Side-chain choices in an antibody against a Streptomyces DUF397 protein

The antibody Fv in this series covered a surface made mostly of loops on a DUF397 domain-containing protein from Streptomyces. At its center lay a loop near the N terminus, rich in serine, glycine and glutamate. All structures and all changes in binding were predicted by computation, and none was checked by measurement.

Target sequence: MHTFHWQMSSYCGEGESCVHVAATARAIHITESADPSGAILTTTPGAFSTLVQALKGEREVTVGRPTGIEVVLGEDNTVRIRAAATPGTAVTTDRPRWDTFVRGVRAGEFDHFLART

Starting antibody: VH: QVQLQQSGPRLVRPSQTLSLTCAISGDSVSSVNVWWSWIRQSPSRGLEWLGRTHYRHSENNKYAVSVESRITVNPDTSRNQFTLQLNSVTPEDTALYYCARLQRRSPRDSALYYWGQGTLVTVSS VL: QSALTQPASVSGSPGQSITISCTGTSSDIKDLDQLHWYQQHPDKAPKVLLYEVSKRASGVSSRFSGSKSGNTASLTISGLQAEDQADYHCQSFDSNNRRVFGGGTKLTVL

A model of the two together, with the target as the first chain:
């Protein structure tokens, strides 16, 4: 049994709830600490790389559904994150926490996860 | 294992600056997943969180309202340590000072598991 | 003064159960879900006892339990033992995400 080494953005304060990312040997895991479900999304480094590139503006953002990670923005500031590898599992967060994660992505804070591909 | 070793003066005169150092072993002050804090303890106030820093961004620094006009916490990567500076001290700043390290053990566990040994600082003439 | 209020002292005899309260004002404390309890023996730094209200830190006896109701969190120690004599601190976060400790409770085991 391995322990996940979770990383959150440095823009997230120590008392805040945040999106967290971890890597294991061949997978990327995503969770959000205020999500009441406690869901952990498991995906591939490739799918995570595609998400990171899209959030940095290095990939076209399309209305269609990519094969990796889907992010759905709800009317009530709800944000749901899903992956093809775990279609029944969604990580639920909100727009401010999602925006904090995006800020960290754009600052390069999660780039070392991409080297696993 | 991570260890925090404190150093600094034990006596400081009123109106001077209190400076304390927390040296880190088994981790790096520049770790992206770790926050570094100072806490003090006195009989009249109990435990009082003073402030925190993160290596990357000053916007992540926060300080207790009671000291925010007088306090600075800074990382020092060259010596793998972080410091507390508290300006214009009075006898009310007499306390046992601790440094601490936050590393979340799970996404919701924001408790402080790593503490320095404590430094008793007396402020008097 | 702290936004988290604890009794200054509590006492009990070996084998009894005791409860230490930690009450926040609703205007000053973000919420109690991130409330932690620390045990502190003389001349030692505080040590995490419970985190997230009720979860025990590694190595902590099941005699220690936590709960919350409304604006009050509670630490309960069952089967009180002499080594439980210590100071106990609750800790949460204010609405600006600053750490806030309670005033502390001295537990005396008679």

Residues are numbered sequentially along each chain, not by an antibody scheme. At the start, CDR-H2 lay against target Ser10 and Tyr11, while CDR-H3 and the light chain flanked the target's Gly13-Glu14-Gly15-Glu16 stretch. Each round placed one mutation in the parent sequence, meaning the best design up to that point.

In round 1, light-chain N97D was predicted to tighten the hold on the target. This CDR-L3 asparagine had touched and hydrogen-bonded to target Glu16. Aspartate instead rested against target Gly13 and bonded to the backbone of Glu14 and Gly15. A carboxylate accepts hydrogen bonds well from backbone NH groups, which may explain why it suited an already acidic loop. The mutation was kept.

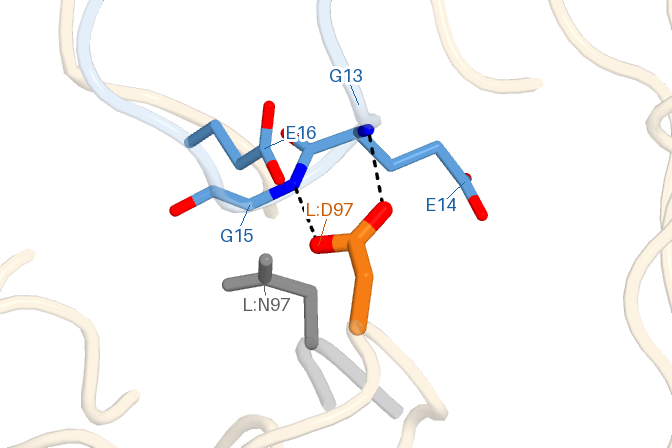
Light-chain N97D beside target Gly13 to Glu16, with the old side chain gray, the new one orange and target residues blue. Throughout, dashed lines are the polar contacts of just the one model drawn; the text follows the consensus of the predictions, so the two can differ.

Computationally, the antibody carrying heavy-chain H57N in round 2 bound better than the parent sequence. Like histidine, asparagine at this CDR-H2 position lay against target Ser10 and Tyr11 and hydrogen-bonded to Ser10, but it also bonded to that serine's backbone. Heavy-chain Asn60 gained a bond to the backbone of target Cys12, suggesting that the smaller residue let the loops fit more closely. H57N was carried forward.

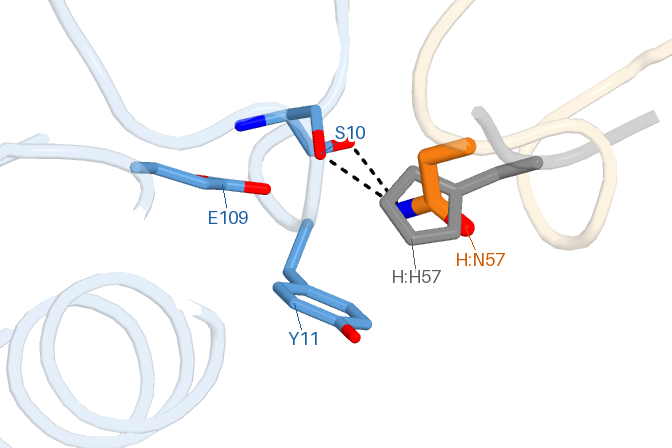
Heavy-chain H57N with target Ser10, Tyr11 and Glu109.

Round 3 built the heavy-chain E59Y variant, which was modelled as a weaker binder than its parent. The CDR-H2 glutamate had by then formed a salt bridge with Arg103 on a target helix, whereas tyrosine found no lasting partner. Heavy-chain Arg56 gained contact with target Ser10 and Tyr11, but heavy-chain Asn57 lost its hold on Ser10. Either loss could have mattered, and glutamate stayed.

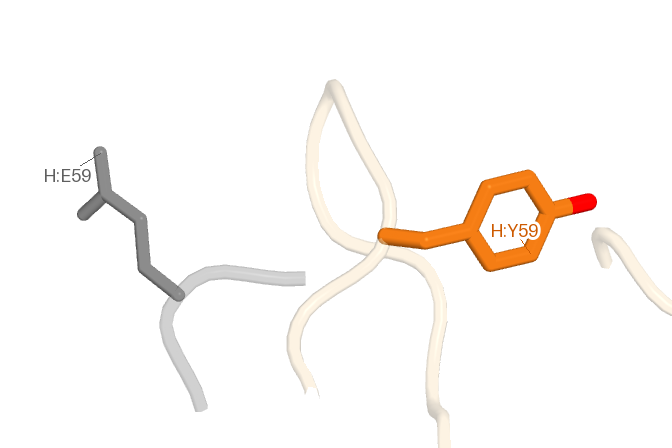
Heavy-chain E59Y, with the parent overlaid on the new pose and no target residue near enough to draw.

Heavy-chain R108T, in round 4, was expected to leave binding about as strong as before. Threonine still touched target Ser33 but lacked the CDR-H3 arginine's hydrogen bond to its backbone, so that bond appeared to contribute little. The parent sequence was unchanged.

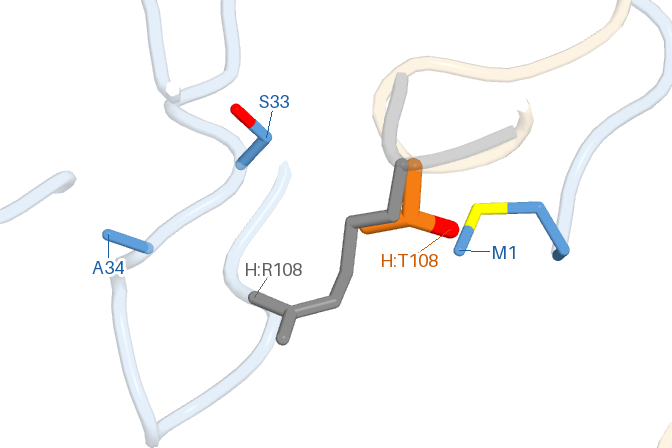
Heavy-chain R108T with target Met1, Ser33 and Ala34.

Had light-chain D97K been adopted in round 5, the target would have been held more weakly, according to the prediction. Lysine touched only target Glu16, giving up aspartate's bonds to the backbone of Glu14 and Gly15. Heavy-chain Arg52 also lost its salt bridge to target Glu14, and light-chain Lys30 its bond to target Gly15. Accepting backbone hydrogen bonds seemed more useful here than complementing the loop's charge. Aspartate remained.

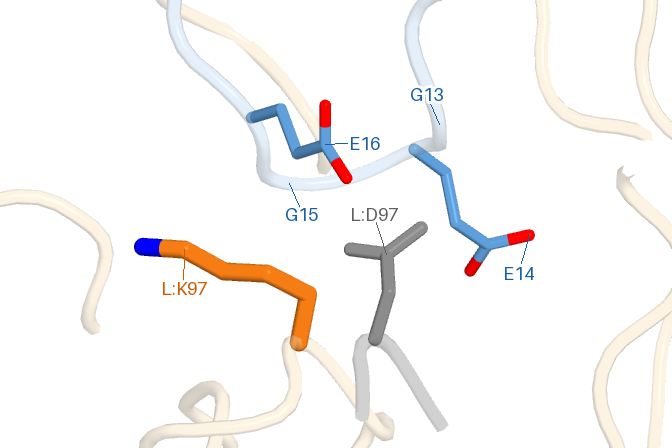
Light-chain D97K beside target Gly13 to Glu16.

In round 6, heavy-chain L102K gave computed binding comparable to that of the parent sequence. Lysine lay against target Glu14 as the CDR-H3 leucine had, without forming a salt bridge. Nearby, heavy-chain Arg104 traded its contacts with target Met8, Glu14 and Glu16 for a backbone-to-backbone bond with Trp6. The mutation was not kept.

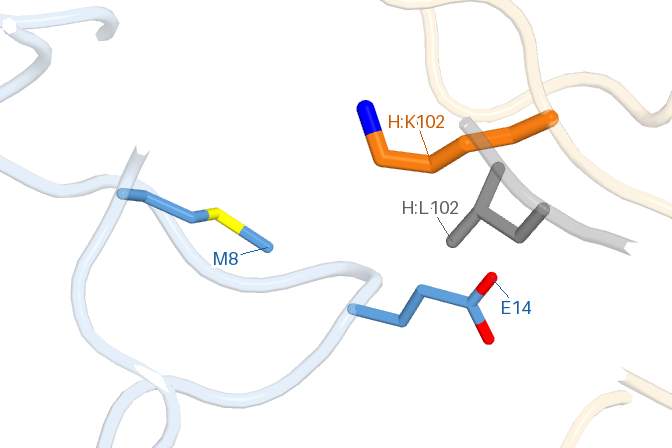
Heavy-chain L102K with target Met8 and Glu14.

The heavy-chain E59D variant of round 7 was predicted to be neither stronger nor weaker, and was set aside. The shorter acid lost the salt bridge to target Arg103 and made no other stable contact. That bridge therefore looked dispensable, and tyrosine's earlier penalty more likely came from disturbing heavy-chain Asn57.

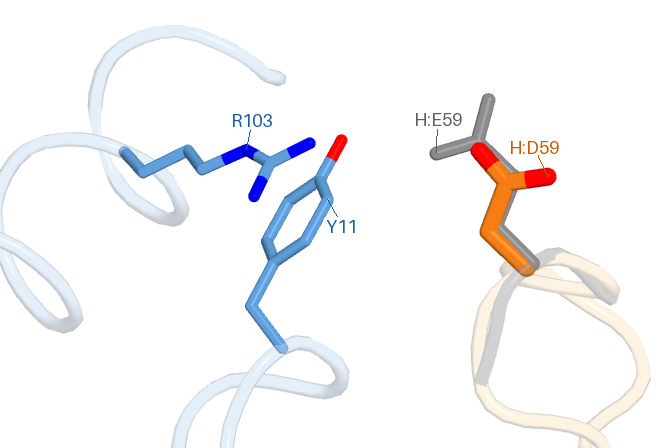
Heavy-chain E59D with target Tyr11 and Arg103.

In round 8, heavy-chain N57Y rendered the modelled antibody less potent at binding. Tyrosine still touched target Ser10 and reached Glu109, bonding to its backbone, but asparagine's hydrogen bonds to Ser10 were gone. Heavy-chain Asn60 also lost its bonds to the backbone of target Ser10 and Cys12. New contacts elsewhere did not compensate, suggesting that the bulky ring disrupted a close polar fit. Asparagine was retained.

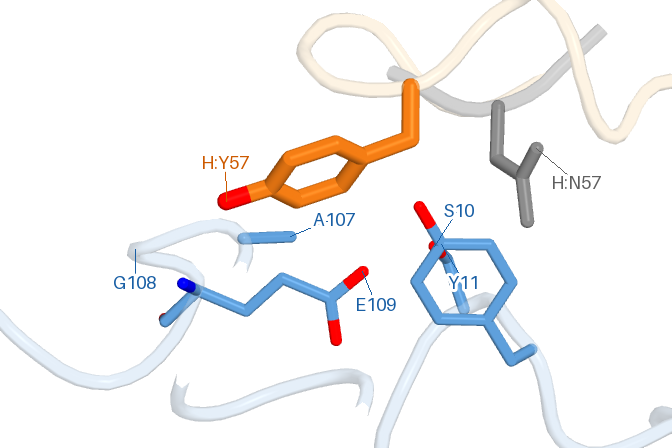
Heavy-chain N57Y with target Ser10, Tyr11 and Ala107 to Glu109.

With heavy-chain R104G, in round 9, the target was predicted to be held far more weakly. The CDR-H3 arginine had lain against target Met8 and hydrogen-bonded to the backbone of Glu14 and Glu16, and glycine did neither. Light-chain Gln34 also let go of target Gly15, and heavy-chain Asn60 of target Cys12. Since the arginine's own contacts had shifted harmlessly in round 6, its value may have included supporting the surrounding interface, which flexible glycine could not do. The mutation was rejected.

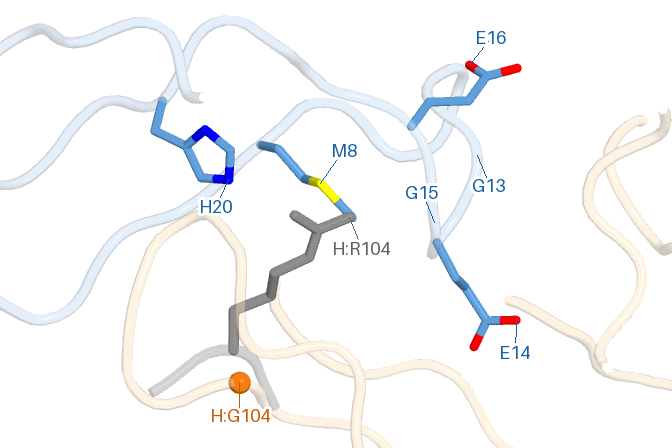
Heavy-chain R104G with target Met8, Gly13 to Glu16 and His20.

Computationally, the antibody with heavy-chain L102V in round 10 bound much like the parent sequence, which stayed in place. Valine only grazed target Glu14, and heavy-chain Arg104 lost its bond to the backbone of target Glu16. Together with the lysine result, this suggested a tolerant position.

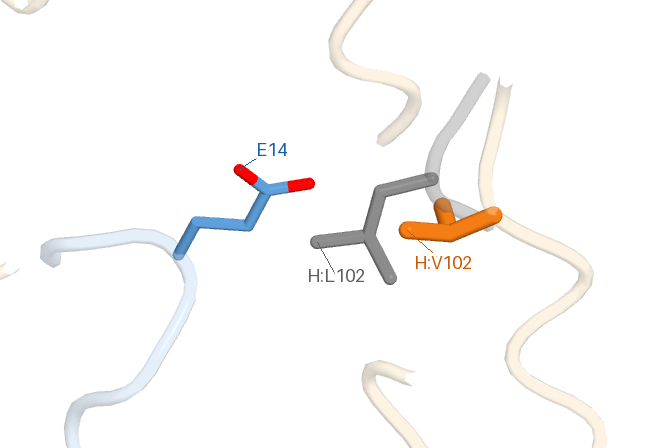
Heavy-chain L102V with target Glu14.

Round 11 produced the heavy-chain W35G variant, whose predicted affinity was about the same as its parent's. The CDR-H1 tryptophan had covered target Met8, Ser10 and Glu14, while glycine scarcely reached Glu14. Heavy-chain Asn33 picked up contact with target Met8, but the contacts did not fully explain why so large a ring was expendable. Tryptophan stayed.

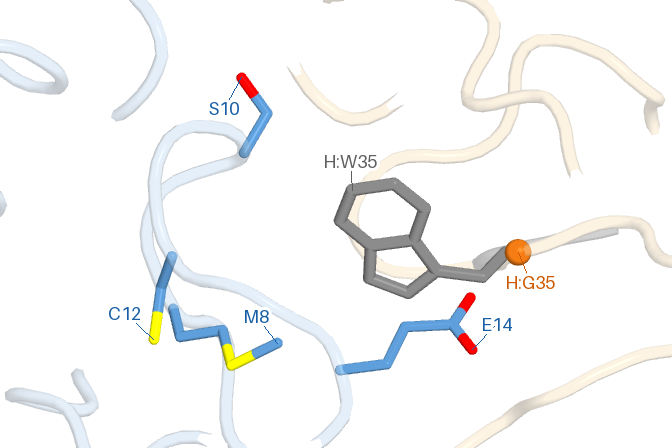
Heavy-chain W35G with target Met8, Ser10, Cys12 and Glu14.

Heavy-chain V32G, in round 12, was expected to leave the antibody about equally potent at binding. This CDR-H1 valine had only brushed target Gln7 and His112, so there was probably little to lose when glycine made no lasting contact. The mutation was not carried forward.

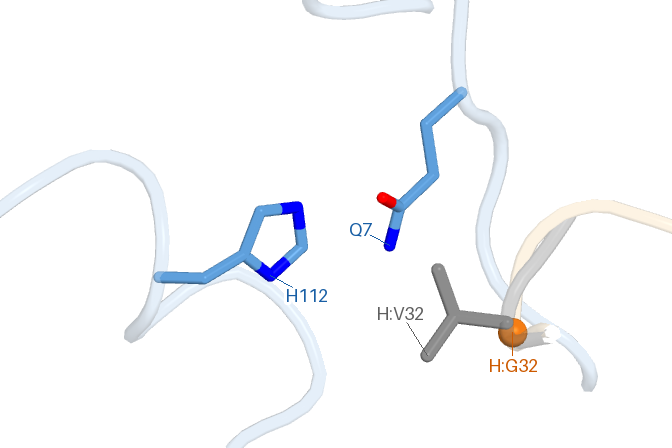
Heavy-chain V32G with target Gln7 and His112.

In round 13, heavy-chain H54L was predicted to make the hold on the target far tighter. Histidine and leucine at this CDR-H2 position both rested against target Ser10. Elsewhere, heavy-chain Asn33 gained contact with target Met8, and heavy-chain Arg104 bonded to the backbone of target Gly13. Leucine may have fitted better or avoided burying a polar ring without a partner, though these modest contact changes did not explain the size of the gain. H54L joined the parent sequence.

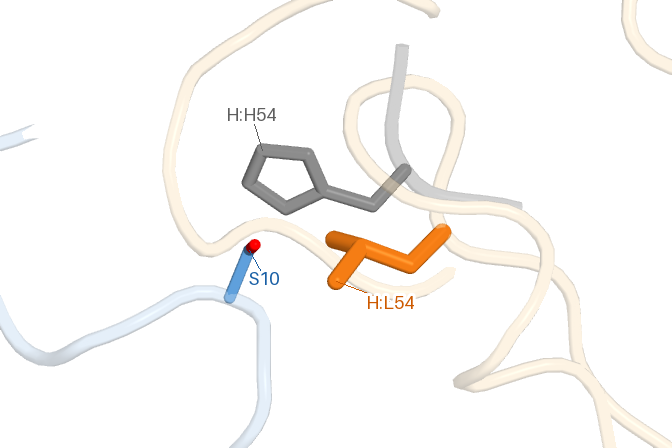
Heavy-chain H54L with target Ser10.

The antibody carrying heavy-chain R108H in round 14 was computed to bind comparably to this new parent. Histidine preserved the packing and backbone bond at target Ser33 but lost arginine's bond to the backbone of target Asp35. As with threonine, the positive charge seemed unnecessary, but with no gain the mutation was dropped.

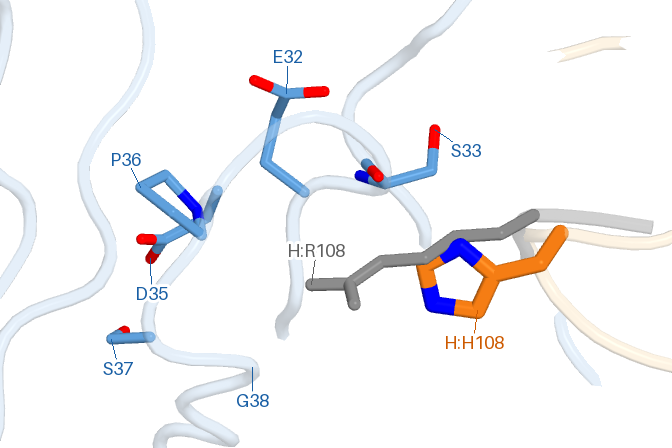
Heavy-chain R108H beside target Glu32, Ser33 and Asp35 to Gly38.

The heavy-chain P107G variant, built in round 15, was the weaker binder in the prediction. The CDR-H3 proline had nestled against target Trp6, His20 and Ser33, whereas glycine only skimmed Ser33. Heavy-chain Ser106 gained contact with target Trp6, but heavy-chain Arg108 lost its bond to the target Ser33 backbone. Proline probably supplied both loop rigidity and a nonpolar face for the aromatic rings, and it was retained.

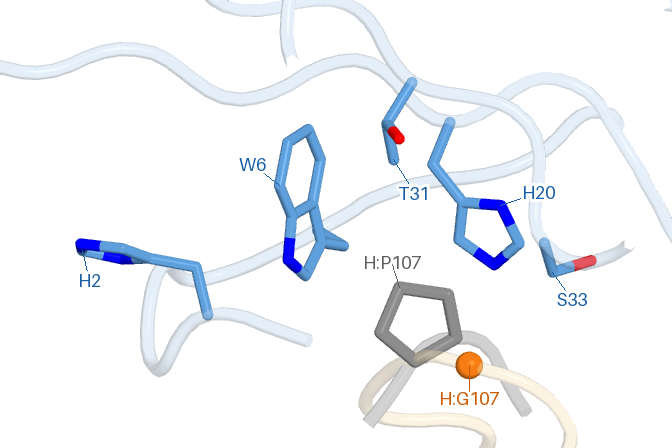
Heavy-chain P107G with target His2, Trp6, His20, Thr31 and Ser33.

In round 16, light-chain K30R left the expected binding strength about level. Both residues hydrogen-bonded from CDR-L1 to the backbone of target Gly15, so either donor seemed adequate, although light-chain Phe93 lost contact with target Glu14. Lysine stayed.

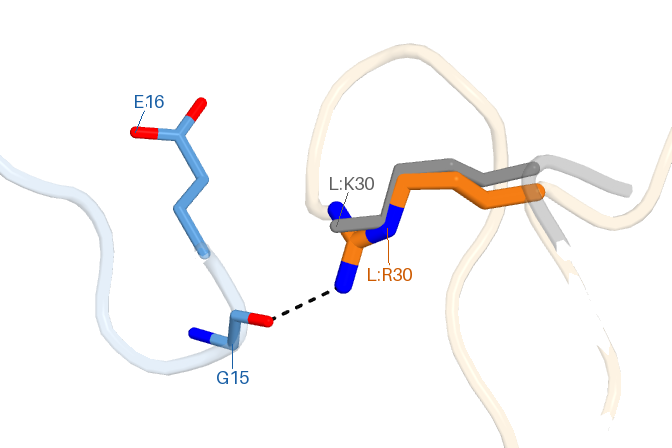
Light-chain K30R with target Gly15 and Glu16.

The best design overall combined heavy-chain H54L+H57N with light-chain N97D. It was predicted to bind far better than the starting antibody, and its interface was modelled with confidence.

Final antibody: VH: QVQLQQSGPRLVRPSQTLSLTCAISGDSVSSVNVWWSWIRQSPSRGLEWLGRTLYRNSENNKYAVSVESRITVNPDTSRNQFTLQLNSVTPEDTALYYCARLQRRSPRDSALYYWGQGTLVTVSS VL: QSALTQPASVSGSPGQSITISCTGTSSDIKDLDQLHWYQQHPDKAPKVLLYEVSKRASGVSSRFSGSKSGNTASLTISGLQAEDQADYHCQSFDSNDRRVFGGGTKLTVL

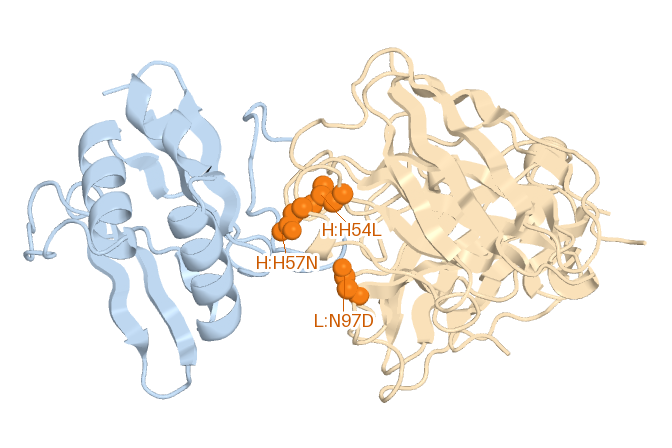
The final complex, with the target pale blue, the antibody pale orange, and heavy-chain Leu54 and Asn57 and light-chain Asp97 as orange spheres.

Taken together, the predictions favored an antibody that gripped the backbone of the target loop from Ser10 to Glu16. That meant aspartate as an acceptor at light-chain 97, despite the like charge of target Glu16 nearby, a compact amide at heavy-chain 57, and arginine at heavy-chain 104. They also favored nonpolar packing by leucine at heavy-chain 54 against target Ser10, and by proline at heavy-chain 107 against target Trp6 and His20. Heavy-chain Arg52 and light-chain Arg99 formed salt bridges with target Glu14, but their importance was never tested.

Heavy-chain positions 32, 35, 102 and 108 and light-chain 30 tolerated the substitutions tried, and heavy-chain 59 accepted either acid. The changes to avoid, by these predictions, were tyrosine at heavy-chain 57 or 59, lysine at light-chain 97, and glycine at heavy-chain 107 or, above all, 104.